The target was the multifunctional methyltransferase subunit TRM112-like protein from Protostomia.

Target sequence: MKLLTHNMLTSNIIKGVTKGFPLKIVAKKVEVKEVDYNAAFIIKTLSRVDWPALHQAAIEVGHGEELPDELGEDFKENDTLLKKIHNALLQVEVIDGDLVCPESGRTFPISNGIPNMLLLEHEVGN

Starting nanobody, numbered sequentially along its chain: QVQLVESGGGSVQAGGSLRLSCVASGDIFSLYYMGWFRQAPGKEREGVAALFPLVGDAYYADSVKGRFTVSLDNAKNTVYLQMNSLKPEDTALYYCAANGEFKIRALLEEDFGYWGQGTQVTVSA

Here is the predicted structure of the unmutated complex.
Amino acid sequence: MKLLTHNMLTSNIIKGVTKGFPLKIVAKKVEVKEVDYNAAFIIKTLSRVDWPALHQAAIEVGHGEELPDELGEDFKENDTLLKKIHNALLQVEVIDGDLVCPESGRTFPISNGIPNMLLLEHEVGN
Amino acid sequence: QVQLVESGGGSVQAGGSLRLSCVASGDIFSLYYMGWFRQAPGKEREGVAALFPLVGDAYYADSVKGRFTVSLDNAKNTVYLQMNSLKPEDTALYYCAANGEFKIRALLEEDFGYWGQGTQVTVSA
């Protein structure tokens, strides 16, 4: 699971859950895989990303020291920072672990880099 | 606003192949998820495949795994559904769908805000 994917995922489909973001990451295996750098893509994507959630996710997977607590307005001019963000968003992958709903405690496994958002039919209905 | 237009439906014999196309137009830079749904006569609409264009991840219904492939052509703003080894049970109206919101709840019909008109696929025995 890439951390960009993590920033998109919620557990709000679970019955009675309204604050299912960000999901807690319990990482068992983390890898860094090469992805071609594209500064324009990173800048565009950051307009949609919840930065506090990305920063916390990076901490939970052992890559938080590379990211600032807050994203400054001048981030587009900082090539070193953009490369660190590229690494965190796209190159850091949780291969095995769990995602945990912060409200209900429901756990979703990550296997071979793919989060299983498996729900029983009776759990759907928000 | 986003508009989705499906094409490539038709009639084919069992074991045949078809490729569906979905062309997106309008505010396409707000699309984060694209998918294919189908509705057989007398059945509820079901998810077939979904694509996360930003990360390249794809998801498939168990009934189509290994037979169907979803792909994206960014230059044409087009999502494809390649359907191989078609069965009579694959006969349905196929819809292209997209979500304009960054967050998802699950890859269910409710997560998709934009819909095409559908394209008919008919597979004869």

All structures and binding outcomes described here were predicted by computation, and none was measured.

For the binder mutant Ser30Glu + Ile104His, the predicted outcome was a large loss of affinity. In the starting design, which served as the baseline, Ser30 of CDR1 only grazed target Arg48, whereas Ile104 of CDR3 formed backbone hydrogen bonds with target Met8 and Thr10 and rested against Leu9. The mutant could not be placed reliably on the target, so its contacts offered no explanation.

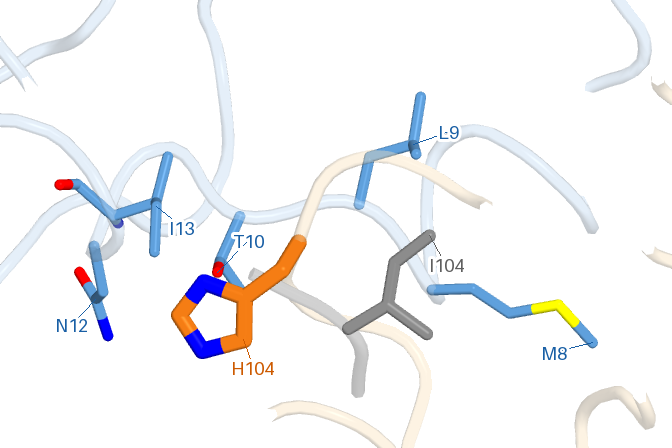
Ile104His overlaid on the earlier pose near target Met8, Leu9 and Thr10, with the old side chain gray, the new one orange and target residues blue. Throughout, dashed lines are the polar contacts of just the one model drawn; a bond that most other predictions lack is treated as absent in the text.

With Lys103Arg + Glu110Arg, the modelled association improved, and this mutant became the baseline. In CDR3, Arg103 preserved the lysine's hydrogen bonds to target Asn7 and its contacts with Met8, Thr10 and Phe21. Glu110 had brushed target Ile13 and Val124, while Arg110 found no stable partner. These contacts did not account for the gain.

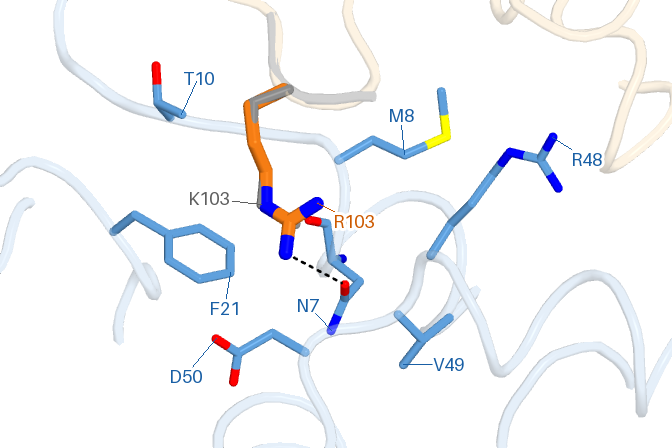
Lys103Arg with target Asn7, Met8, Thr10 and Phe21.

Phe29Glu + Ile104His was likely a poorer binder than the baseline and was set aside. In CDR1, Glu29 replaced an aromatic contact with target Lys44 by a salt bridge. His104 retained the backbone pairing with target Met8 and Thr10 but lost the contact with Leu9. A polar ring may have suited this site less well than isoleucine, although neither mutation was tested alone.

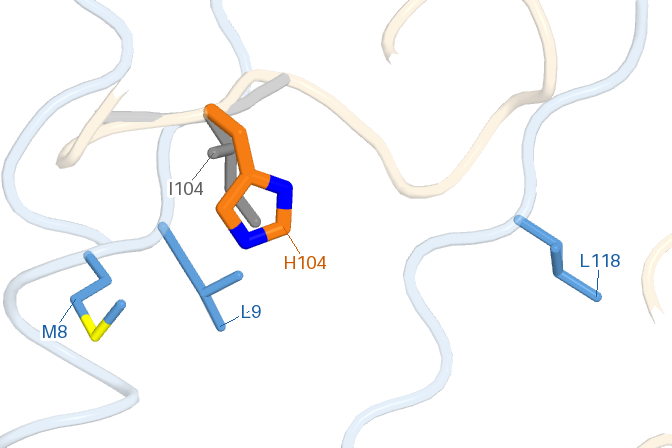
Ile104His with target Met8, Leu9 and Leu118.

Relative to the baseline, Leu54Gln + Val55Lys sharply lowered predicted affinity and was discarded. In CDR2, Leu54 had lain against target Phe41, and Val55 against Lys2 and Leu4, with a backbone hydrogen bond to Lys2. No trustworthy pose emerged for the mutant. Polar side chains plausibly suited this largely hydrophobic patch poorly, and Lys55 may also have been repelled by target Lys2.

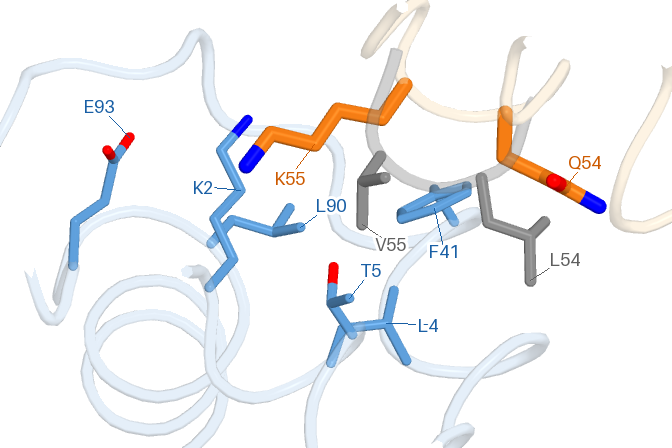
Leu54Gln + Val55Lys overlaid on the earlier pose near target Lys2, Leu4 and Phe41.

The prediction for Phe102Tyr + Leu108Phe was a large loss of affinity, leaving the baseline unchanged. Phe102 of CDR3 had nestled among target Leu4, Asn7, Met8, Arg48 and Val49. Tyr102 hydrogen-bonded to Asn7 but gave up Leu4 and Val49, while Phe108 kept the leucine's contact with target Ile13 and lost Glu121. The pose shifted, suggesting that the added hydroxyl, the bulkier residue 108 or both were hard to accommodate.

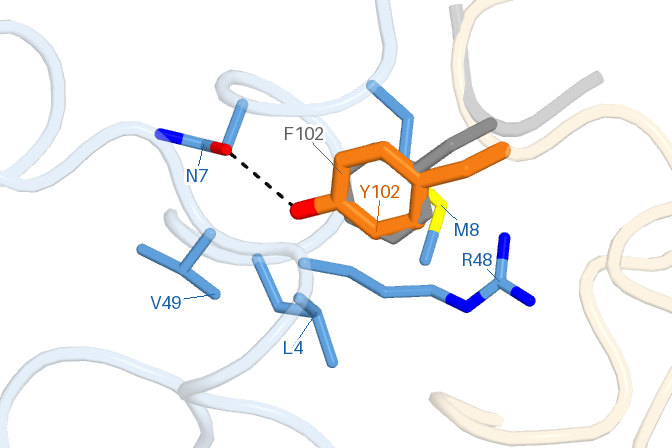
Phe102Tyr with target Leu4, Asn7, Met8, Arg48 and Val49.

With Val55Thr + Asp111Glu, the computed association strengthened, and both mutations were carried forward. Threonine, shaped much like valine, kept the contacts with target Lys2 and Leu4 and added a hydrogen bond to Thr5. Glu111 of CDR3 only skimmed target Ile13. As the pose adjusted, binder Asp57 formed hydrogen bonds to Thr5 and the Lys2 backbone, and binder Phe52 reached Leu9, although some contacts elsewhere lapsed. The new polar network may have underlain the gain.

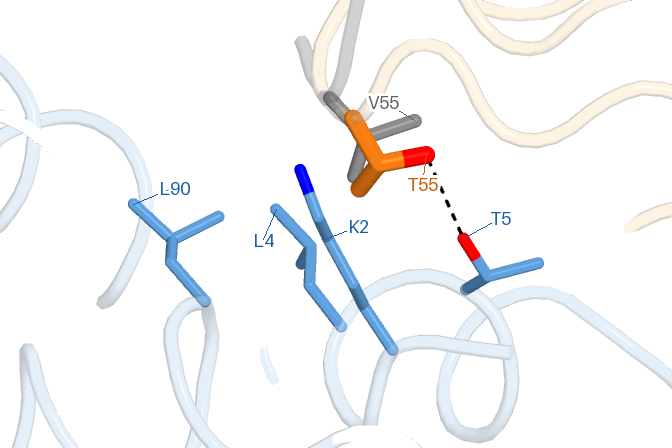
Val55Thr with target Lys2, Leu4 and Thr5.

Tyr59Leu + Arg103Gly was expected to bind more weakly than the baseline and was not kept. In CDR2, Leu59 exchanged the tyrosine's contact with target Leu118 for Pro115 and Met117. Glycine abolished the hydrogen bonds of Arg103 to target Asn7 and the Arg48 backbone, along with its contact with Phe21, and neighbouring binder Phe102 lost Leu4 and Val49. Removing so well connected a side chain was the likelier cause.

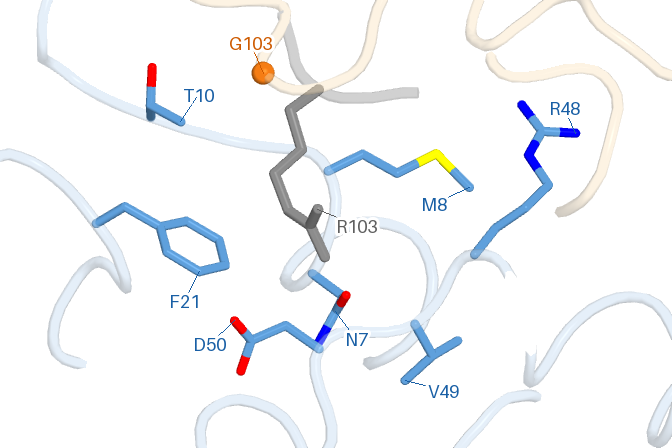
Arg103Gly with target Asn7, Met8, Phe21 and Arg48.

Phe29Asp + Arg105Phe raised predicted affinity and became the new baseline. Asp29 had no lasting partner, but Phe29 had by then only grazed target Lys44. In CDR3, Arg105 had lain against target Asn12 and Ile13, whereas Phe105 reached a hydrophobic cluster of Ile13, Phe108, Met117 and Leu119, and binder Ala106 also met Met117. Burying an aromatic ring there probably outweighed the contacts lost by binder Phe102 and Ile104.

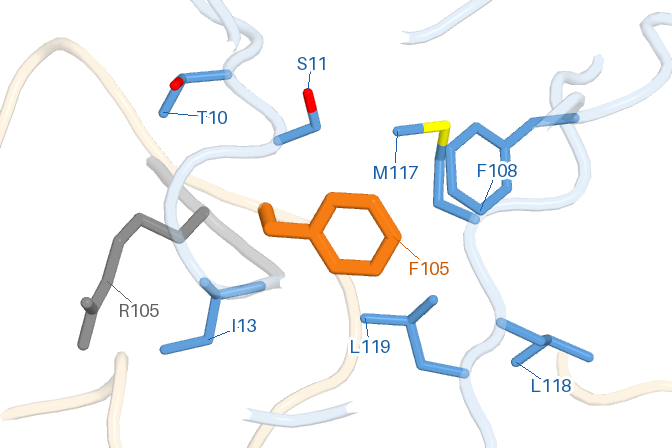
Arg105Phe with target Ile13, Phe108, Met117 and Leu119.

For Tyr32Ser + Phe102Ile, the calculation indicated a loss of affinity, and the baseline stood. Tyr32 of CDR1 had contacted target Met8 and Arg48 and hydrogen-bonded to the latter; serine scarcely reached Met8. Ile102 retained Arg48 but lost Met8. Removing both rings presumably left these helical target residues less well covered.

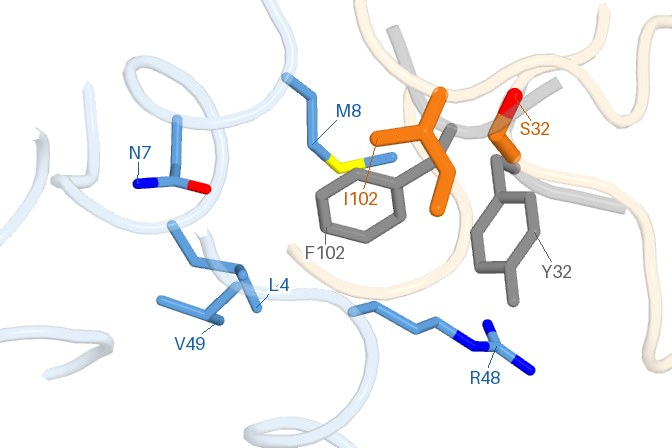
Tyr32Ser + Phe102Ile with target Met8, Arg48 and Val49.

With Phe52Trp + Arg103Glu + Ala106Lys, the modelled association deteriorated severely, and the mutant was dropped. Phe52 of CDR2 had fitted against target Thr5, Met8 and Leu9, Arg103 had bonded to Asn7 and Arg48, and Ala106 had touched Met117. Without a dependable pose, the cause remained uncertain. Tryptophan might have been too large, glutamate could not donate arginine's hydrogen bonds, and lysine brought charge to a nonpolar contact.

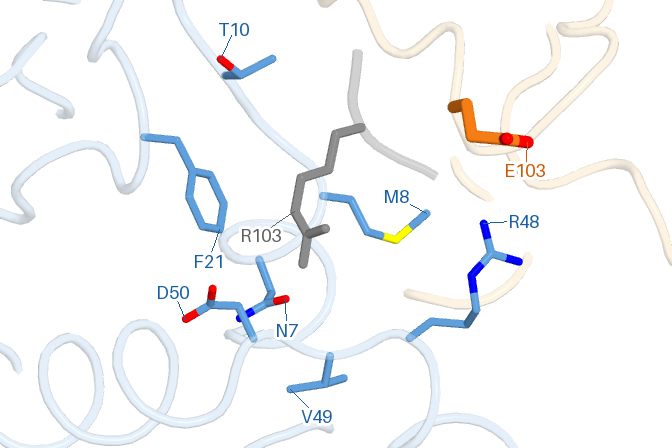
Arg103Glu overlaid on the earlier pose near target Asn7, Phe21, Arg48 and Asp50.

Thr55Tyr + Tyr59Glu was likely a much poorer binder than the baseline and was also set aside. Tyr55 lay against target Phe41 and Leu90, abandoning the threonine's interactions with Lys2, Leu4 and Thr5. Glu59 made only glancing contact with target Ile114 and Pro115, where tyrosine had covered Pro115 and Met117. The first site appeared to prefer a compact residue, and the second an uncharged one.

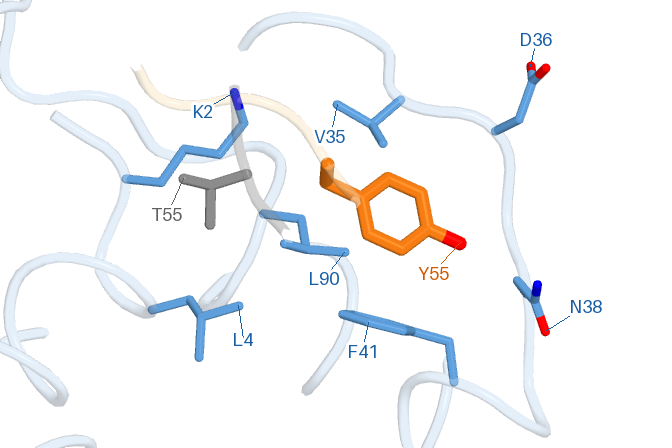
Thr55Tyr with target Lys2, Leu4, Phe41 and Leu90.

Against the baseline, Phe52Leu + Ile104Val lowered computed affinity and was not adopted. Leu52 kept target Thr5 and Met8 but no longer reached Leu9, and binder Thr55 and Asp57 lost contacts at the target's N-terminus. Val104 preserved the backbone pairing with target Met8 and Thr10. The visible losses pointed toward the smaller residue 52, though a contribution from valine could not be excluded.

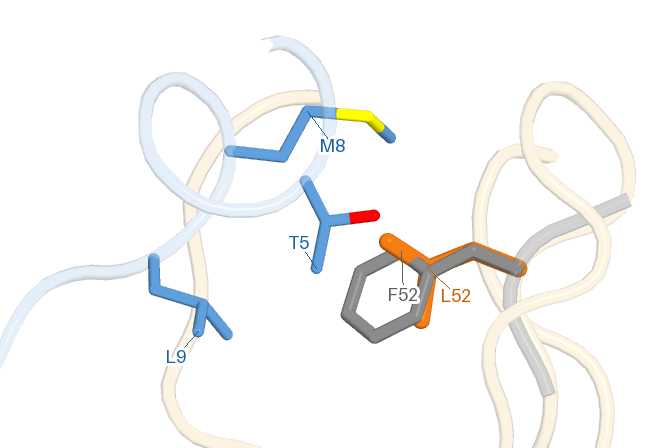
Phe52Leu with target Thr5, Met8 and Leu9.

The predicted result of Ala106Pro + Leu108Ile was a gain of affinity, and the pair entered the baseline. Pro106 added target Leu9 to the existing Met117 contact, and Ile108 added Val124 to Ile13. Both thus extended nonpolar contact, and proline may also have stiffened CDR3. Binder Thr55 lost its hydrogen bond to target Thr5, which suggested that this bond was dispensable.

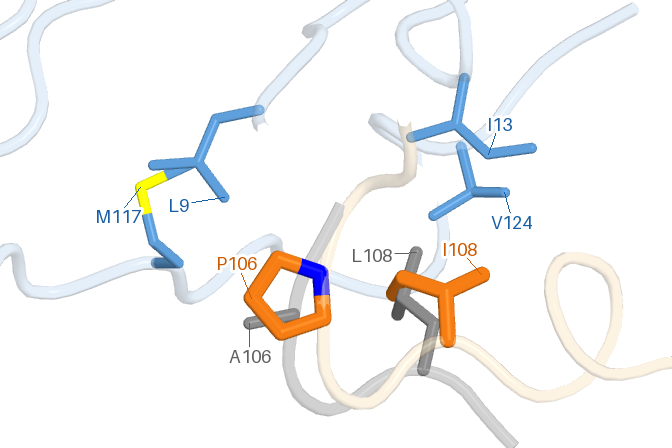
Ala106Pro + Leu108Ile with target Leu9, Ile13, Met117 and Val124.

With Pro53Thr + Glu101Asn, the modelled association seemed to hold, and the existing baseline was retained. Neither position 53 in CDR2 nor position 101 in CDR3 engaged the target consistently before or after mutation, in keeping with the neutral result.

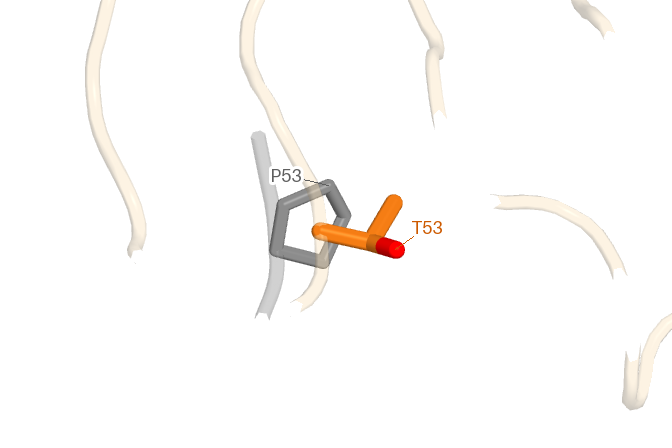
Pro53Thr, with no target residue close enough to be drawn.

Ala58Thr + Asn99Ser + Glu101Asn was likely a better binder than the baseline and replaced it. Ala58 of CDR2 had only brushed target Ile114, and none of the new residues made stable contact with the target. The contacts therefore left the gain unexplained; an indirect effect on loop conformation was one possibility.

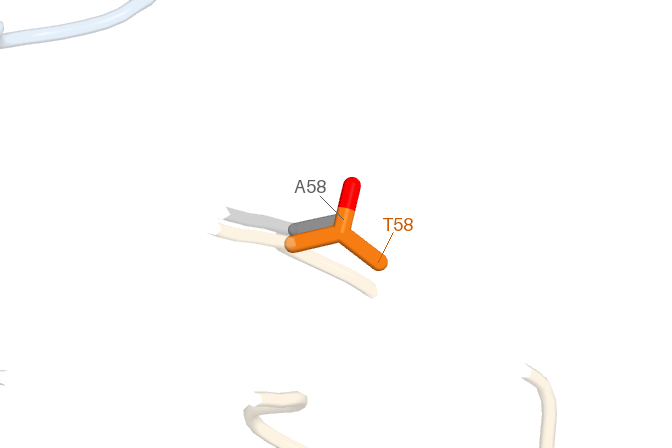
Ala58Thr, with no target residue near enough to be shown.

Compared with that baseline, Tyr32Ser + Phe105Trp reduced predicted affinity and was not kept. Ser32 hydrogen-bonded to target Arg48 but lacked the ring's contacts with Met8 and Arg48. Trp105 stayed in the hydrophobic cluster, reached target Ser11 and bonded to the Met117 backbone, but lost Leu118, while binder Pro106 lost Leu9. Both mutants containing Tyr32Ser had now fared worse, implicating the missing ring without isolating it.

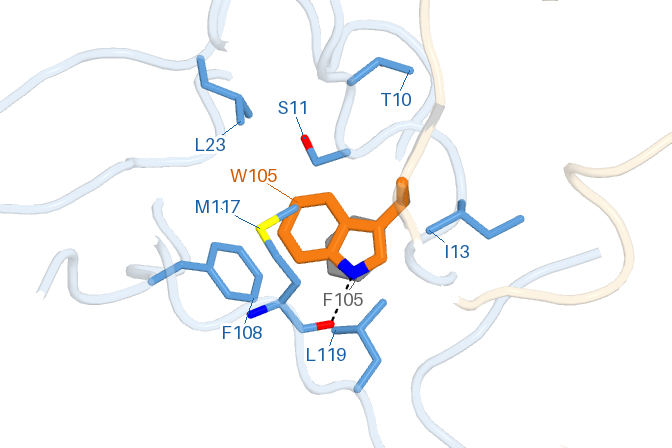
Phe105Trp with target Ser11, Ile13, Phe108, Met117 and Leu119.

For Arg103Lys + Phe105Arg + Arg110Glu, which restored the starting residues at these positions, the predicted outcome was a large loss of affinity, and the baseline remained. Lys103 kept target Met8 and Phe21 but, in this setting, lacked the hydrogen bonds to Asn7 and Arg48. Arg105 touched only target Thr10 and Ile13, vacating most of the hydrophobic cluster. Arg110 had by now come to contact target Ile13 and Asn126 and to bond with the backbone of Gly125 and Asn126, all of which glutamate forfeited. Each reversion could have contributed.

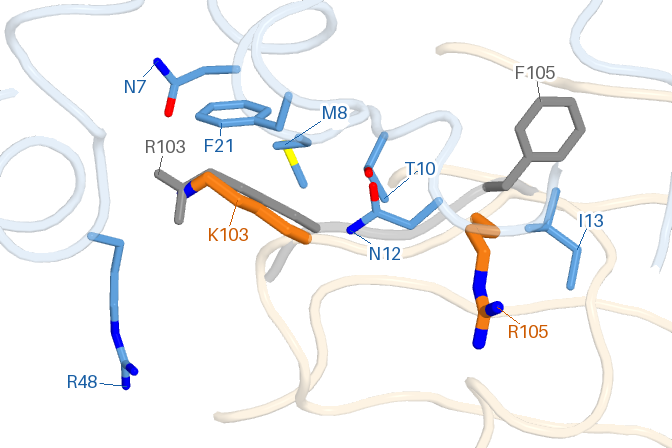
Arg103Lys + Phe105Arg with target Asn7, Met8, Thr10, Ile13 and Phe21.

The best design overall carried Phe29Asp + Val55Thr + Ala58Thr + Asn99Ser + Glu101Asn + Lys103Arg + Arg105Phe + Ala106Pro + Leu108Ile + Glu110Arg + Asp111Glu. It was predicted to bind far better than the starting nanobody, through a confidently modelled interface.

Final sequence: QVQLVESGGGSVQAGGSLRLSCVASGDIDSLYYMGWFRQAPGKEREGVAALFPLTGDTYYADSVKGRFTVSLDNAKNTVYLQMNSLKPEDTALYYCAASGNFRIFPLIEREFGYWGQGTQVTVSA

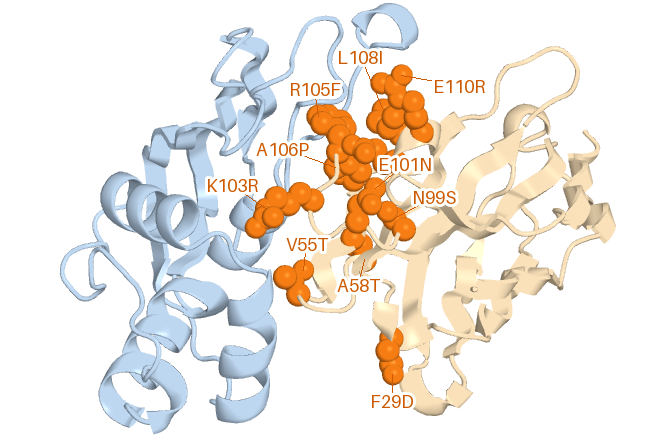
The whole final complex, with the target pale blue, the binder pale orange and side chains that differ from the start as orange spheres.

Taken together, the predictions favored an interface carried mainly by CDR3, although combined mutations left the individual preferences as inferences. Binder Ile104 paired its backbone with target Met8 and Thr10. Phe105 occupied the cluster of target Ile13, Phe108, Met117, Leu118 and Leu119, with compact nonpolar residues at binder positions 106 and 108 extending the contact. Arginine suited position 103, donating hydrogen bonds to target Asn7 and Arg48, and position 110, reaching the target's C-terminus. Around target Met8, the models preferred binder Tyr32, Phe52 and Phe102. In CDR2, they favored hydrophobic Leu54 against target Phe41, a small residue such as Thr55 beside Leu4, Asp57 bonding to Thr5, and Tyr59 over Pro115 and Met117.

The predictions disfavored mutants that shrank or enlarged the binder's aromatic residues at the interface, stripped or reversed the charge at position 103, put histidine at 104, or placed charge or bulk at 55. Charged residues at binder positions 59, 105 and 106 likewise accompanied weaker predicted binding. New hydrogen bonds or salt bridges generally did not compensate when they came at the expense of close nonpolar contact.